# Editing a nanobody against an Actinomycetota nitroreductase

The target was a nitroreductase from Actinomycetota, and the sequence used may represent one domain of the protein. The site comprised a helix face of alanines and glutamates, neighboring strands bearing both polar and hydrophobic side chains, and adjoining loops.

Target sequence: MGVLTPLAVKVGSISWMPKLLPQIVKVDAAIQGVSGRRVSLLDIAGLPNIVMLVPGRKSGVPRLTRLLAVPSGENWLIAGSYFGGPTMPQWVFNVRAADEIEVRHSTSSGRFTPRELHDAERDAAWQELRSVWPNFDLYEKRTERLIPVFLLEPID

Starting nanobody (VHH): QVQLVESGGALVQPGGSLRLSCAASGFTFILSSMRWYRQAPGKEREWVAGIKSGGGKTKYEDSVKGRFTISRDDARNTVYLQMNSLKPEDTAVYYCAKRKGAGSDEPDYYWGQGTQVTVSS

Co-folded model of the target and the binder:
Amino acid sequence: MGVLTPLAVKVGSISWMPKLLPQIVKVDAAIQGVSGRRVSLLDIAGLPNIVMLVPGRKSGVPRLTRLLAVPSGENWLIAGSYFGGPTMPQWVFNVRAADEIEVRHSTSSGRFTPRELHDAERDAAWQELRSVWPNFDLYEKRTERLIPVFLLEPID
Amino acid sequence: QVQLVESGGALVQPGGSLRLSCAASGFTFILSSMRWYRQAPGKEREWVAGIKSGGGKTKYEDSVKGRFTISRDDARNTVYLQMNSLKPEDTAVYYCAKRKGAGSDEPDYYWGQGTQVTVSS
């Protein structure tokens, strides 16, 4: 857990933070651009994160997304929370349609099978997710949509 | 905190059967892939079988395919290895294993204490 993580949790809990998403995205993109994609806001916050490359559902063109991801053995857990906003992130639709995705973390890269979790598996995954980022509980209360949770499992 | 406890090892005759169990605790078992390894005297530890979370996709080392079956009971946090048509070369200490987190730079495992399987006429 990083030194700045408690501050990031407090800032991320602010009820008007979803309204700042465009600005947050711009700041994150600038940080990544200046650092050659080595550093993101998630890294500064001391949060585990991955870059996933997912073919666009309609276009087939690969899309890069950096997001919070919680390690679970050799697997990754991700959630389509979008800070509890009402709009489903576009990557969710692309991941649902994908047979395989590429996941990059630190110096490693690999092929993964995404599997959307339901019921008992989702409940267990939610506990792991909230243990790393407590604001997931807040996001669940902010939105009427069910936040999708995926397990990413390595192919090889 | 992670604990893996193997049991069920015994002395059996060639052609016999055994079922090994591994009781797991200290981690989210239902979301974890689980593995069996074995180590014969004077040899390196070798992978035997693996089972993924969810639908329980399984994989086996070639020499045990068709004879061994890995399974899991998520309600009991337990993984099993059913071993049929046992041969003397299956004699080994059998270990249950769980890989440490995906965020580590090098793959490493939590191991149980092992359970001895001896196949002898």
């Amino acid at each position: 857990m990083g030194v700045l993580t408690p501050l990031a949790v407090k800032v991320g809990s602010i009820s008007w933070m979803p309204k700042l998403l465009p600005q947050i995205v711009k700041v994150d993109a600038a940080i990544q651009g200046v650092s050659g994609r080595r550093v993101s806001l998630l890294d500064i916050a001391g949060l585990p994160n991955i870059v996933m490359l997912v073919p666009g559902r309609k276009s087939g063109v690969p899309r890069l997304t950096r997001l919070l991801a919680v390690p679970s053995g050799e697997n990754w857990l991700i959630a389509g929370s979008y800070f509890g906003g009402p709009t489903m992130p576009q990557w969710v639709f692309n991941v649902r349609a994908a047979d395989e995705i590429e996941v990059r973390h630190s110096t490693s890269s690999g092929r993964f099978t995404p599997r959307e979790l339901h019921d008992a598996e989702r409940d267990a995954a939610w506990q792991e997710l909230r243990s790393v980022w407590p604001n997931f509980d807040l996001y669940e209360k902010r939105t009427e949509r069910l936040i999708p949770v995926f397990l990413l499992e390595p192919i090889d | 905190q992670v604990q893996l406890v193997e049991s069920g090892g015994a002395l059996v005759q060639p052609g016999g059967s055994l079922r090994l169990s591994c009781a797991a605790s200290g981690f989210t078992f239902i979301l974890s892939s689980m593995r069996w390894y074995r180590q014969a005297p004077g040899k390196e530890r070798e992978w035997v079988a693996g089972i993924k979370s969810g639908g329980g996709k399984t994989k086996y080392e070639d020499s045990v395919k068709g004879r061994f079956t890995i399974s899991r009971d998520d309600a009991r946090n337990t993984v099993y290895l059913q071993m049929n048509s046992l041969k003397p070369e299956d004699t080994a200490v059998y270990y249950c294993a769980k890989r440490k987190g995906a965020g580590s730079d090098e793959p490493d495992y939590y191991w149980g204490q092992g359970t001895q399987v001896t196949v002898s006429s």

Residues were numbered sequentially along each chain, not by an antibody scheme. Every structure and effect on binding described here was computed, so each is a plausible estimate and not a measurement.

In the starting model, the binder's CDR1 lay against the target helix, with Thr28 hydrogen bonded to target Glu128 and with Ile30 and Leu31 packed alongside. In CDR2, Lys52, Ser53 and Gly54 made hydrogen bonds to the target. Binder Arg35 and Arg99 met target Glu74, while Ala102 of CDR3 contacted target Gly73, Glu74 and Trp76. Each step was made on the best design so far, called the parent, and compared with it.

1. G54Y, in CDR2, came out behind the starting design in the prediction. The backbone of binder Gly54 had hydrogen bonded to target Glu121, and with tyrosine there the nanobody could not be placed reliably. A backbone lying so close to the target may have left little room for an aromatic ring. The starting design remained the parent.

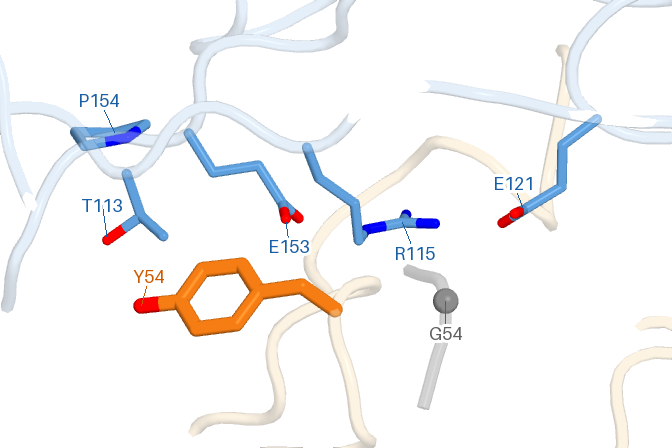
G54Y is shown with the old residue in gray, the new side chain in orange, and target Thr113, Arg115, Glu121, Glu153 and Pro154 in blue. Here and below, any dashes link polar atoms that lie close in one sampled model; the text follows the consensus of the predictions, so the two can differ.

2. G54E reduced predicted binding and was dropped. No dependable model of the complex emerged, so the fate of the backbone bond to target Glu121 was unknown. A carboxylate near target Glu121 and Glu153 could have been repelled, but neutral tyrosine had also done poorly, which suggested that the loss of glycine itself mattered.

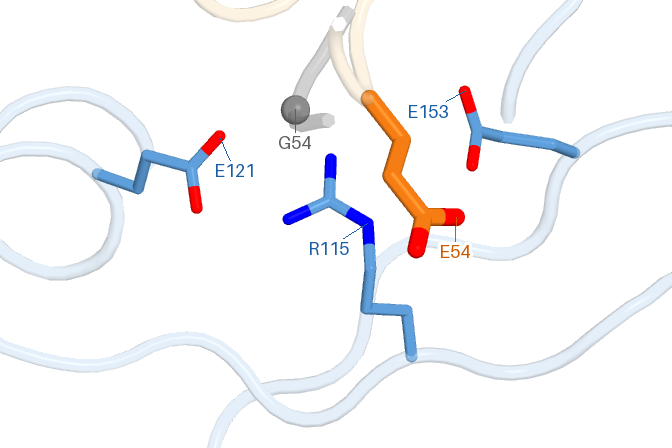
G54E is shown beside target Arg115, Glu121 and Glu153.

3. G54V was computed to be strongly unfavorable, and the parent stood. The variant had no trustworthy binding geometry. Valine branches right next to the backbone and restricts its angles, whereas glycine permits conformations that other residues resist. Taken with tyrosine and glutamate, this suggested that CDR2 needed glycine's small size or flexibility to present its backbone to target Glu121.

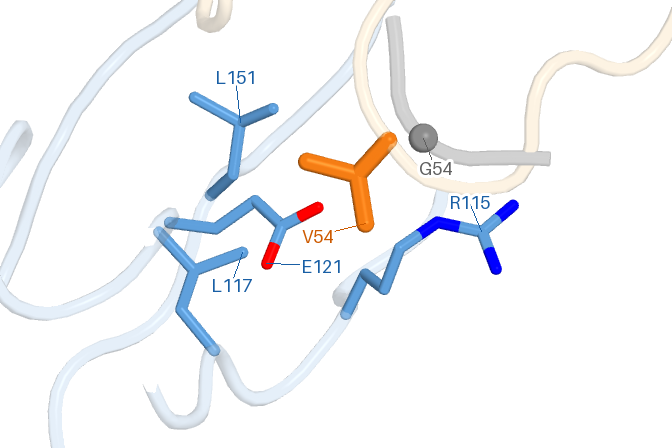
G54V is shown with target Arg115, Leu117, Glu121 and Leu151.

4. S53D, also in CDR2, underperformed in silico and was not kept. Binder Ser53 had hydrogen bonded to target Arg115 and Glu153, an oppositely charged pair well suited to a hydroxyl that can both donate and accept. Aspartate might complement the arginine, but it cannot ordinarily donate to the glutamate and would tend to repel it. This remained an inference, since the variant's placement was uncertain.

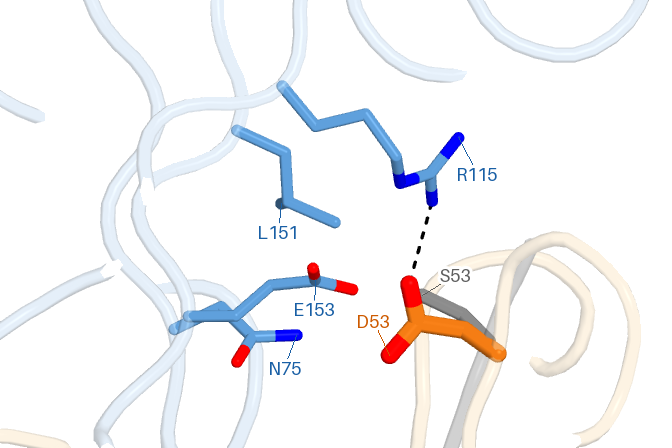
S53D is shown among target Asn75, Arg115, Leu151 and Glu153.

5. I30H, in CDR1, was expected to give a much weaker binder and was discarded. Binder Ile30 had rested against Ala120 and Glu121 of the target helix, while the histidine variant found no convincing position on the target. An alanine methyl and the carbon stem of a glutamate offer a small nonpolar surface, which probably suited an aliphatic side chain better than a polar ring.

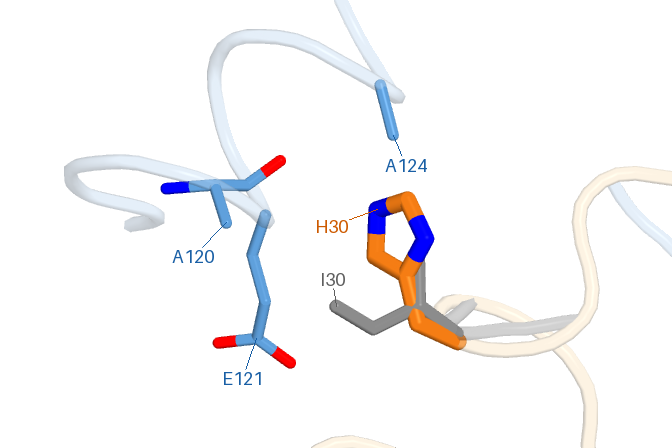
The I30H variant is laid onto the parent's pose, next to target Ala120, Glu121 and Ala124.

6. L31T/G101T, spanning CDR1 and CDR3, fell far behind in the prediction and left the parent in place. Binder Leu31 had nestled among target Leu77, Glu121, Ala124 and Ala125, with a backbone hydrogen bond to Asn75. Binder Gly101 had only grazed target Gly73. The new complex was too uncertain to interpret. A short, polar threonine could have underfilled the leucine's space, or the loss of glycine could have strained CDR3, and the two effects could not be separated.

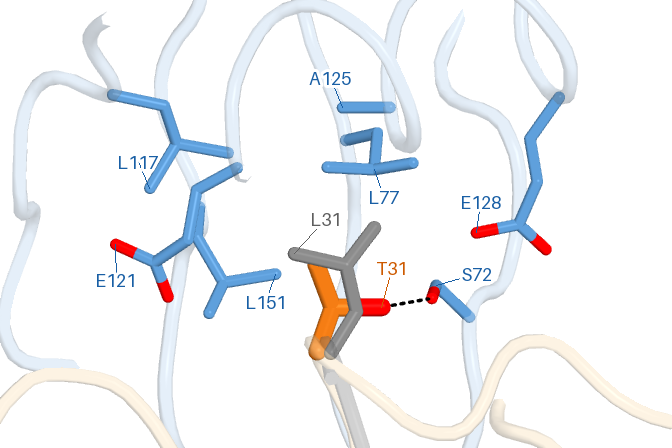
L31T is shown with target Ser72, Leu77, Leu117, Glu121, Ala125, Glu128 and Leu151.

7. G103F, in CDR3, improved predicted binding. Binder Gly103 had made only glancing contact with target Trp76 and His105. The phenylalanine settled against both of these and against target Val103, Ser108, Ser109 and Phe112. Covering this partly aromatic strand surface with a large ring apparently outweighed the cost next door, where binder Ala102 lost its backbone hydrogen bond to target Gly73 and its packing against Trp76. The variant became the parent.

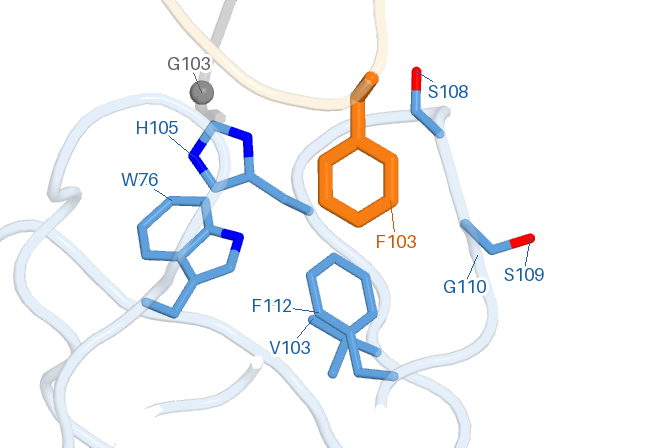
G103F is shown with the old binder laid onto the new pose, amid target Trp76, Val103, His105, Ser108, Ser109, Gly110 and Phe112.

8. I30R/R99I underperformed badly in silico and was rejected. In the parent, Ile30 of CDR1 lay against target Ala120 and Glu121, and Arg99 of CDR3 against target Glu74. The variant yielded no reliable complex. One edit put a charge on a nonpolar contact and the other removed a positive charge from beside an acid, so either could have been responsible.

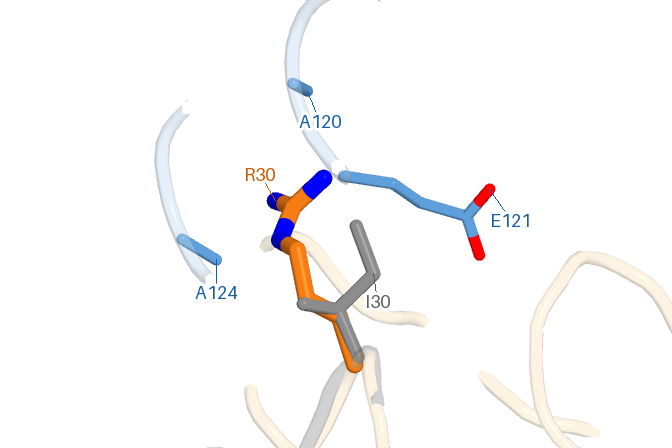
I30R is shown beside target Ala120, Glu121 and Ala124.

9. With I30S/E106S, predicted binding was greatly reduced, and neither edit was kept. Binder Ser30 only brushed target Arg115 and Glu121, where isoleucine had packed against the helix. Binder Leu31 gained target Leu117 but lost Glu121, and the Gly54 backbone bond to Glu121 also disappeared. Position 106 in CDR3 had no persistent contact before or after. The changes pointed toward a supporting role for Ile30, although an indirect effect of E106S could not be excluded.

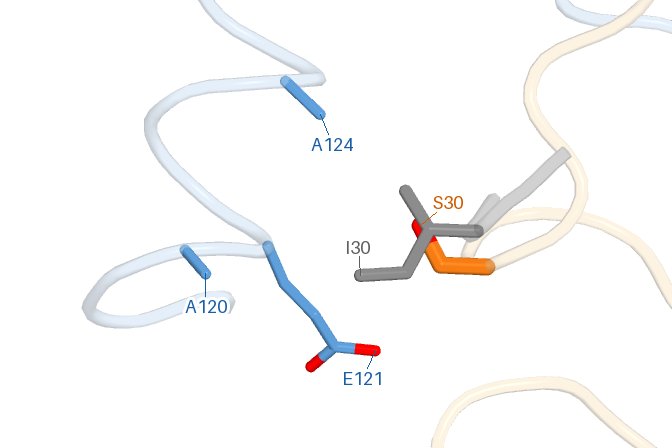
I30S is shown with target Ala120, Glu121 and Ala124.

10. L31I left predicted binding essentially unchanged. Binder Ile31 retained the backbone bond to target Asn75 and the packing against Leu77, Glu121 and Ala125, though not Ala124. This spot between helix and strand seemed to accept a differently branched aliphatic residue of the same size. The parent kept its leucine.

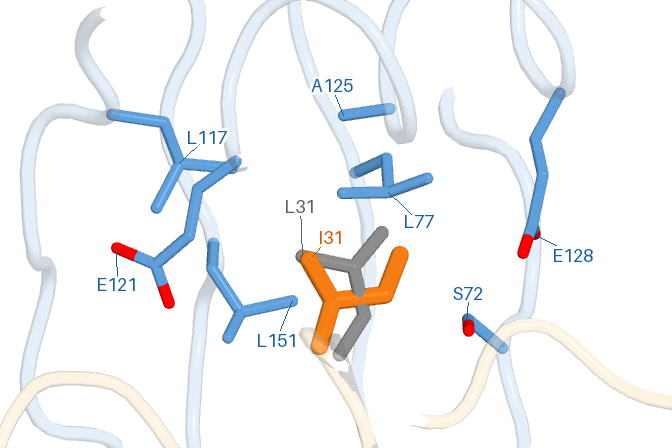
L31I is shown among target Ser72, Leu77, Leu117, Glu121, Ala125, Glu128 and Leu151.

11. P107R, in CDR3, came out ahead in the prediction and was carried forward. Neither proline nor arginine held a consistent contact with the target at this step, but binder Ala102 regained its packing against target Trp76. Removing proline may have let the loop settle differently, and a positive charge may have suited this acid-rich site. The contacts did not establish either explanation.

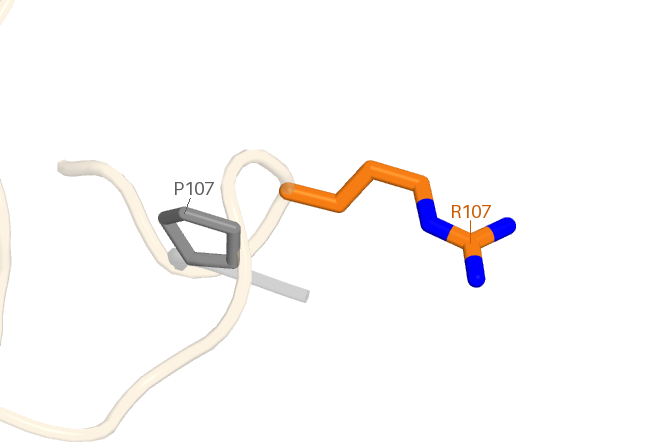
P107R is shown with the old binder laid onto the new pose and no target residue near enough to draw.

12. G54P/G101D was computed to be highly unfavorable and was set aside. The backbone at binder position 54 bonded to target Arg115 instead of Glu121, consistent with proline lacking an amide hydrogen to donate. Binder Asp101, like the glycine before it, only skimmed target Gly73 and Glu74, but brought a negative charge near that glutamate. Packing was also lost between binder Leu31 and target Glu121, binder Ala102 and target Trp76, and binder Phe103 and target Val103. The outcome fitted the earlier Gly54 replacements, though both edits may have contributed.

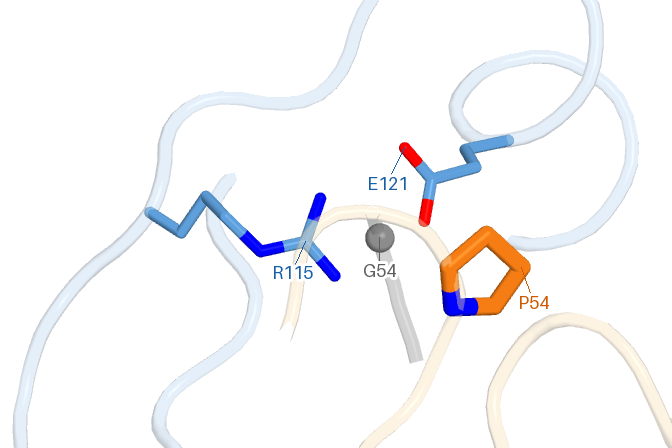
G54P is shown beside target Arg115 and Glu121.

13. F103I was expected to make a weaker binder, so phenylalanine stayed. Of the broad surface covered by binder Phe103, isoleucine reached only target His105, giving up Trp76, Phe112 and their neighbors. Hydrophobicity alone appeared insufficient here, and the reach and flat face of the ring probably mattered.

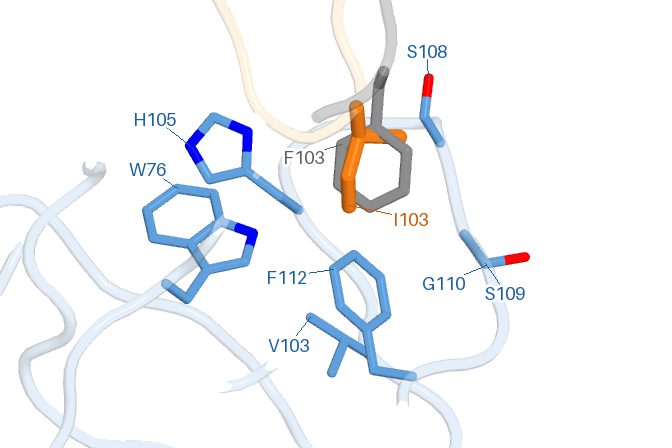
F103I is shown with target Trp76, Val103, His105, Ser108, Ser109, Gly110 and Phe112.

14. L31I, now on the parent carrying Arg107, came out about level in the prediction. The isoleucine preserved the backbone bond to target Asn75 and exchanged contact with target Ala124 for Leu151, while binder Thr28 picked up Ala124. Packing seemed to be redistributed with no net benefit, and the edit was not adopted.

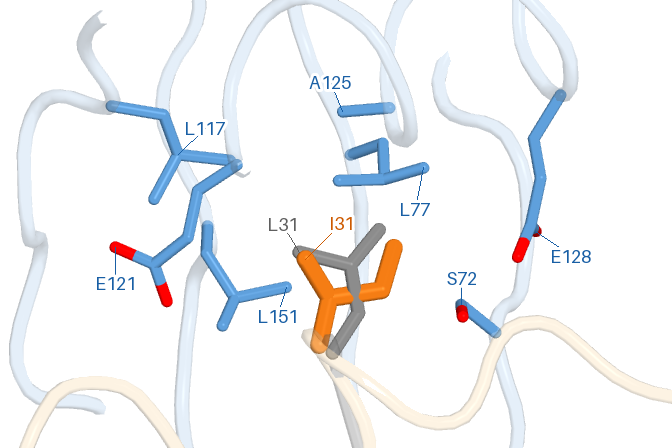
L31I is shown against target Ser72, Leu77, Leu117, Glu121, Ala125, Glu128 and Leu151.

15. T28Y/R35N, both in CDR1, underperformed the parent in silico and was dropped. Binder Tyr28 lay against target Ala124, Gln127 and Glu128 but lacked threonine's hydrogen bond to Glu128. Binder Asn35 had no lasting target contact, so the salt bridge to target Glu74 was gone, although binder Ser33 now hydrogen bonded to that acid. The new contacts apparently did not repay the lost polar ones, but the cost could not be assigned to one edit.

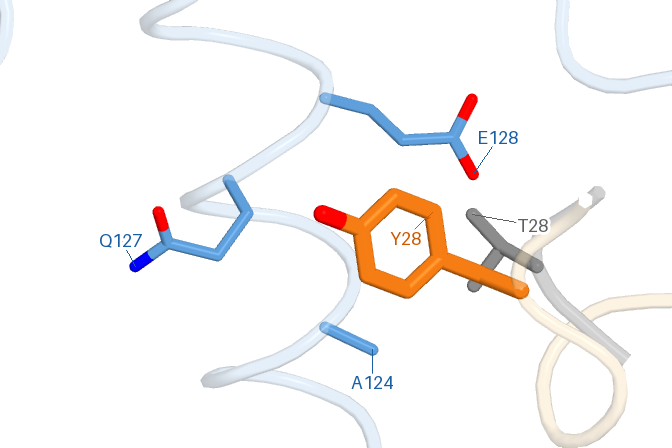
T28Y is shown next to target Ala124, Gln127 and Glu128.

16. F103V sharply reduced predicted binding, and the parent was retained. Valine kept no stable contact with the strand surface around target Trp76, His105 and Phe112. The order of phenylalanine, then isoleucine, then valine followed the shrinking contact, which supported the idea that binder position 103 needed enough length and area to cover this patch.

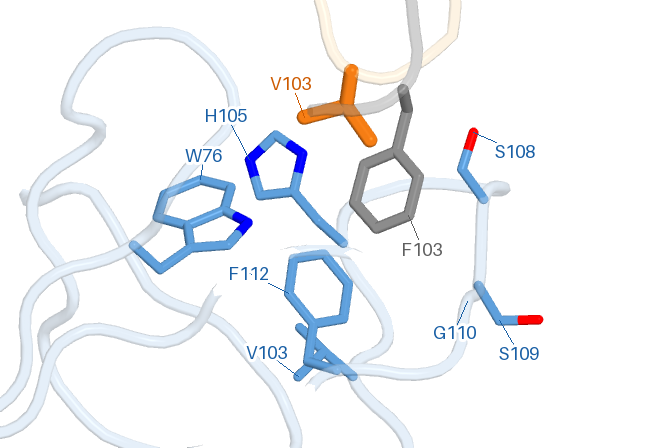
F103V is shown with target Trp76, Val103, His105, Ser108, Ser109, Gly110 and Phe112.

17. L31I/S104R was computed to be roughly neutral and was not carried forward. Binder Ile31 again traded target Ala124 for Leu151, with binder Thr28 taking up Ala124. In CDR3, neither Ser104 nor Arg104 engaged the target consistently. Since L31I alone had been neutral on this parent, S104R seemed to add little in this setting.

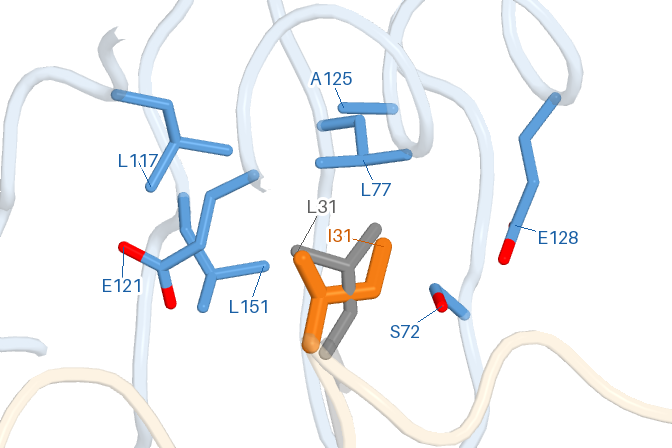
L31I is shown near target Ser72, Leu77, Leu117, Glu121, Ala125, Glu128 and Leu151.

18. K98N/S104R, both in CDR3, outperformed the parent in silico and replaced it. Binder Lys98 had lightly touched target Gly73, and neither new residue held a regular contact, so the gains appeared elsewhere. Binder Arg99 formed a salt bridge with target Glu74, binder Gly101 made a backbone-to-backbone hydrogen bond with target Gly73, and binder Phe103 extended to target Gly110. In exchange, binder Lys52 lost its bond to the backbone of target Pro154, and binder Ala102 left target Glu74. The pair probably reseated the loop. Step 17 hinted that K98N mattered, but it was never tested alone.

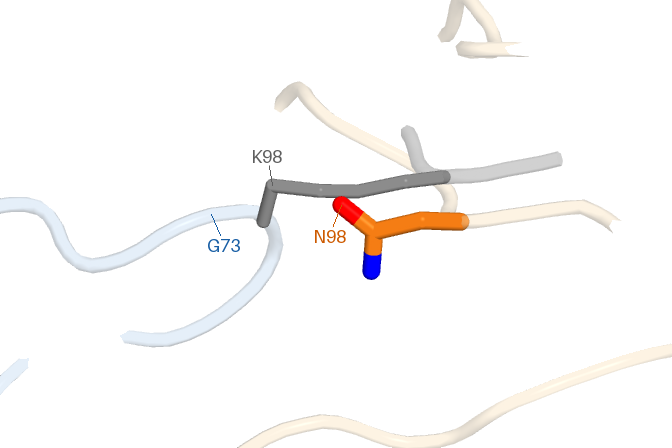
K98N is shown beside target Gly73.

The design from step 18 was the best overall. It carried K98N/G103F/S104R/P107R, all in CDR3, and came out far ahead of the starting nanobody in the prediction.

Final sequence: QVQLVESGGALVQPGGSLRLSCAASGFTFILSSMRWYRQAPGKEREWVAGIKSGGGKTKYEDSVKGRFTISRDDARNTVYLQMNSLKPEDTAVYYCANRKGAFRDERDYYWGQGTQVTVSS

Its interface was modelled with confidence. In that model, binder Asp105 also hydrogen bonded to target Ser108, binder Arg107 bonded to the backbone of target Asp156, and binder Ala102 rested against target Trp76 and Phe112.

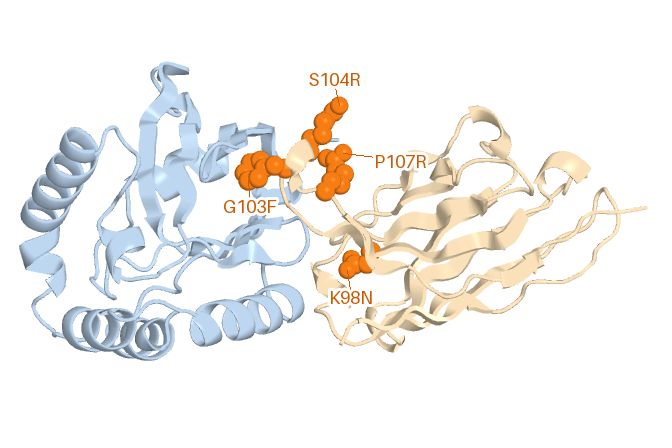
The whole final complex is shown with the target in pale blue, the binder in pale orange, and the side chains that differ from the start as orange spheres.

Against this target, the predictions favored a large aromatic side chain at binder position 103, covering the strand surface around target Trp76, His105 and Phe112. On the helix side they favored aliphatic packing, with isoleucine at binder position 30 and either leucine or isoleucine at 31. In CDR2 they favored small residues: Ser53 between target Arg115 and Glu153, and Gly54 with its backbone bonded to target Glu121. The best model also met target Glu74 with binder Arg35 and Arg99, and target Glu128 with binder Thr28. Arg107 and the Asn98/Arg104 pair were favored as well, perhaps through their influence on the shape of CDR3.

The predictions disfavored every tested replacement of binder Gly54, an acid at 53, histidine at 30 and smaller branched side chains at 103. Paired edits that put serine or arginine at 30, put threonine at 31, replaced Gly101, or removed either arginine facing target Glu74 were also disfavored, though the share of each edit remained unresolved.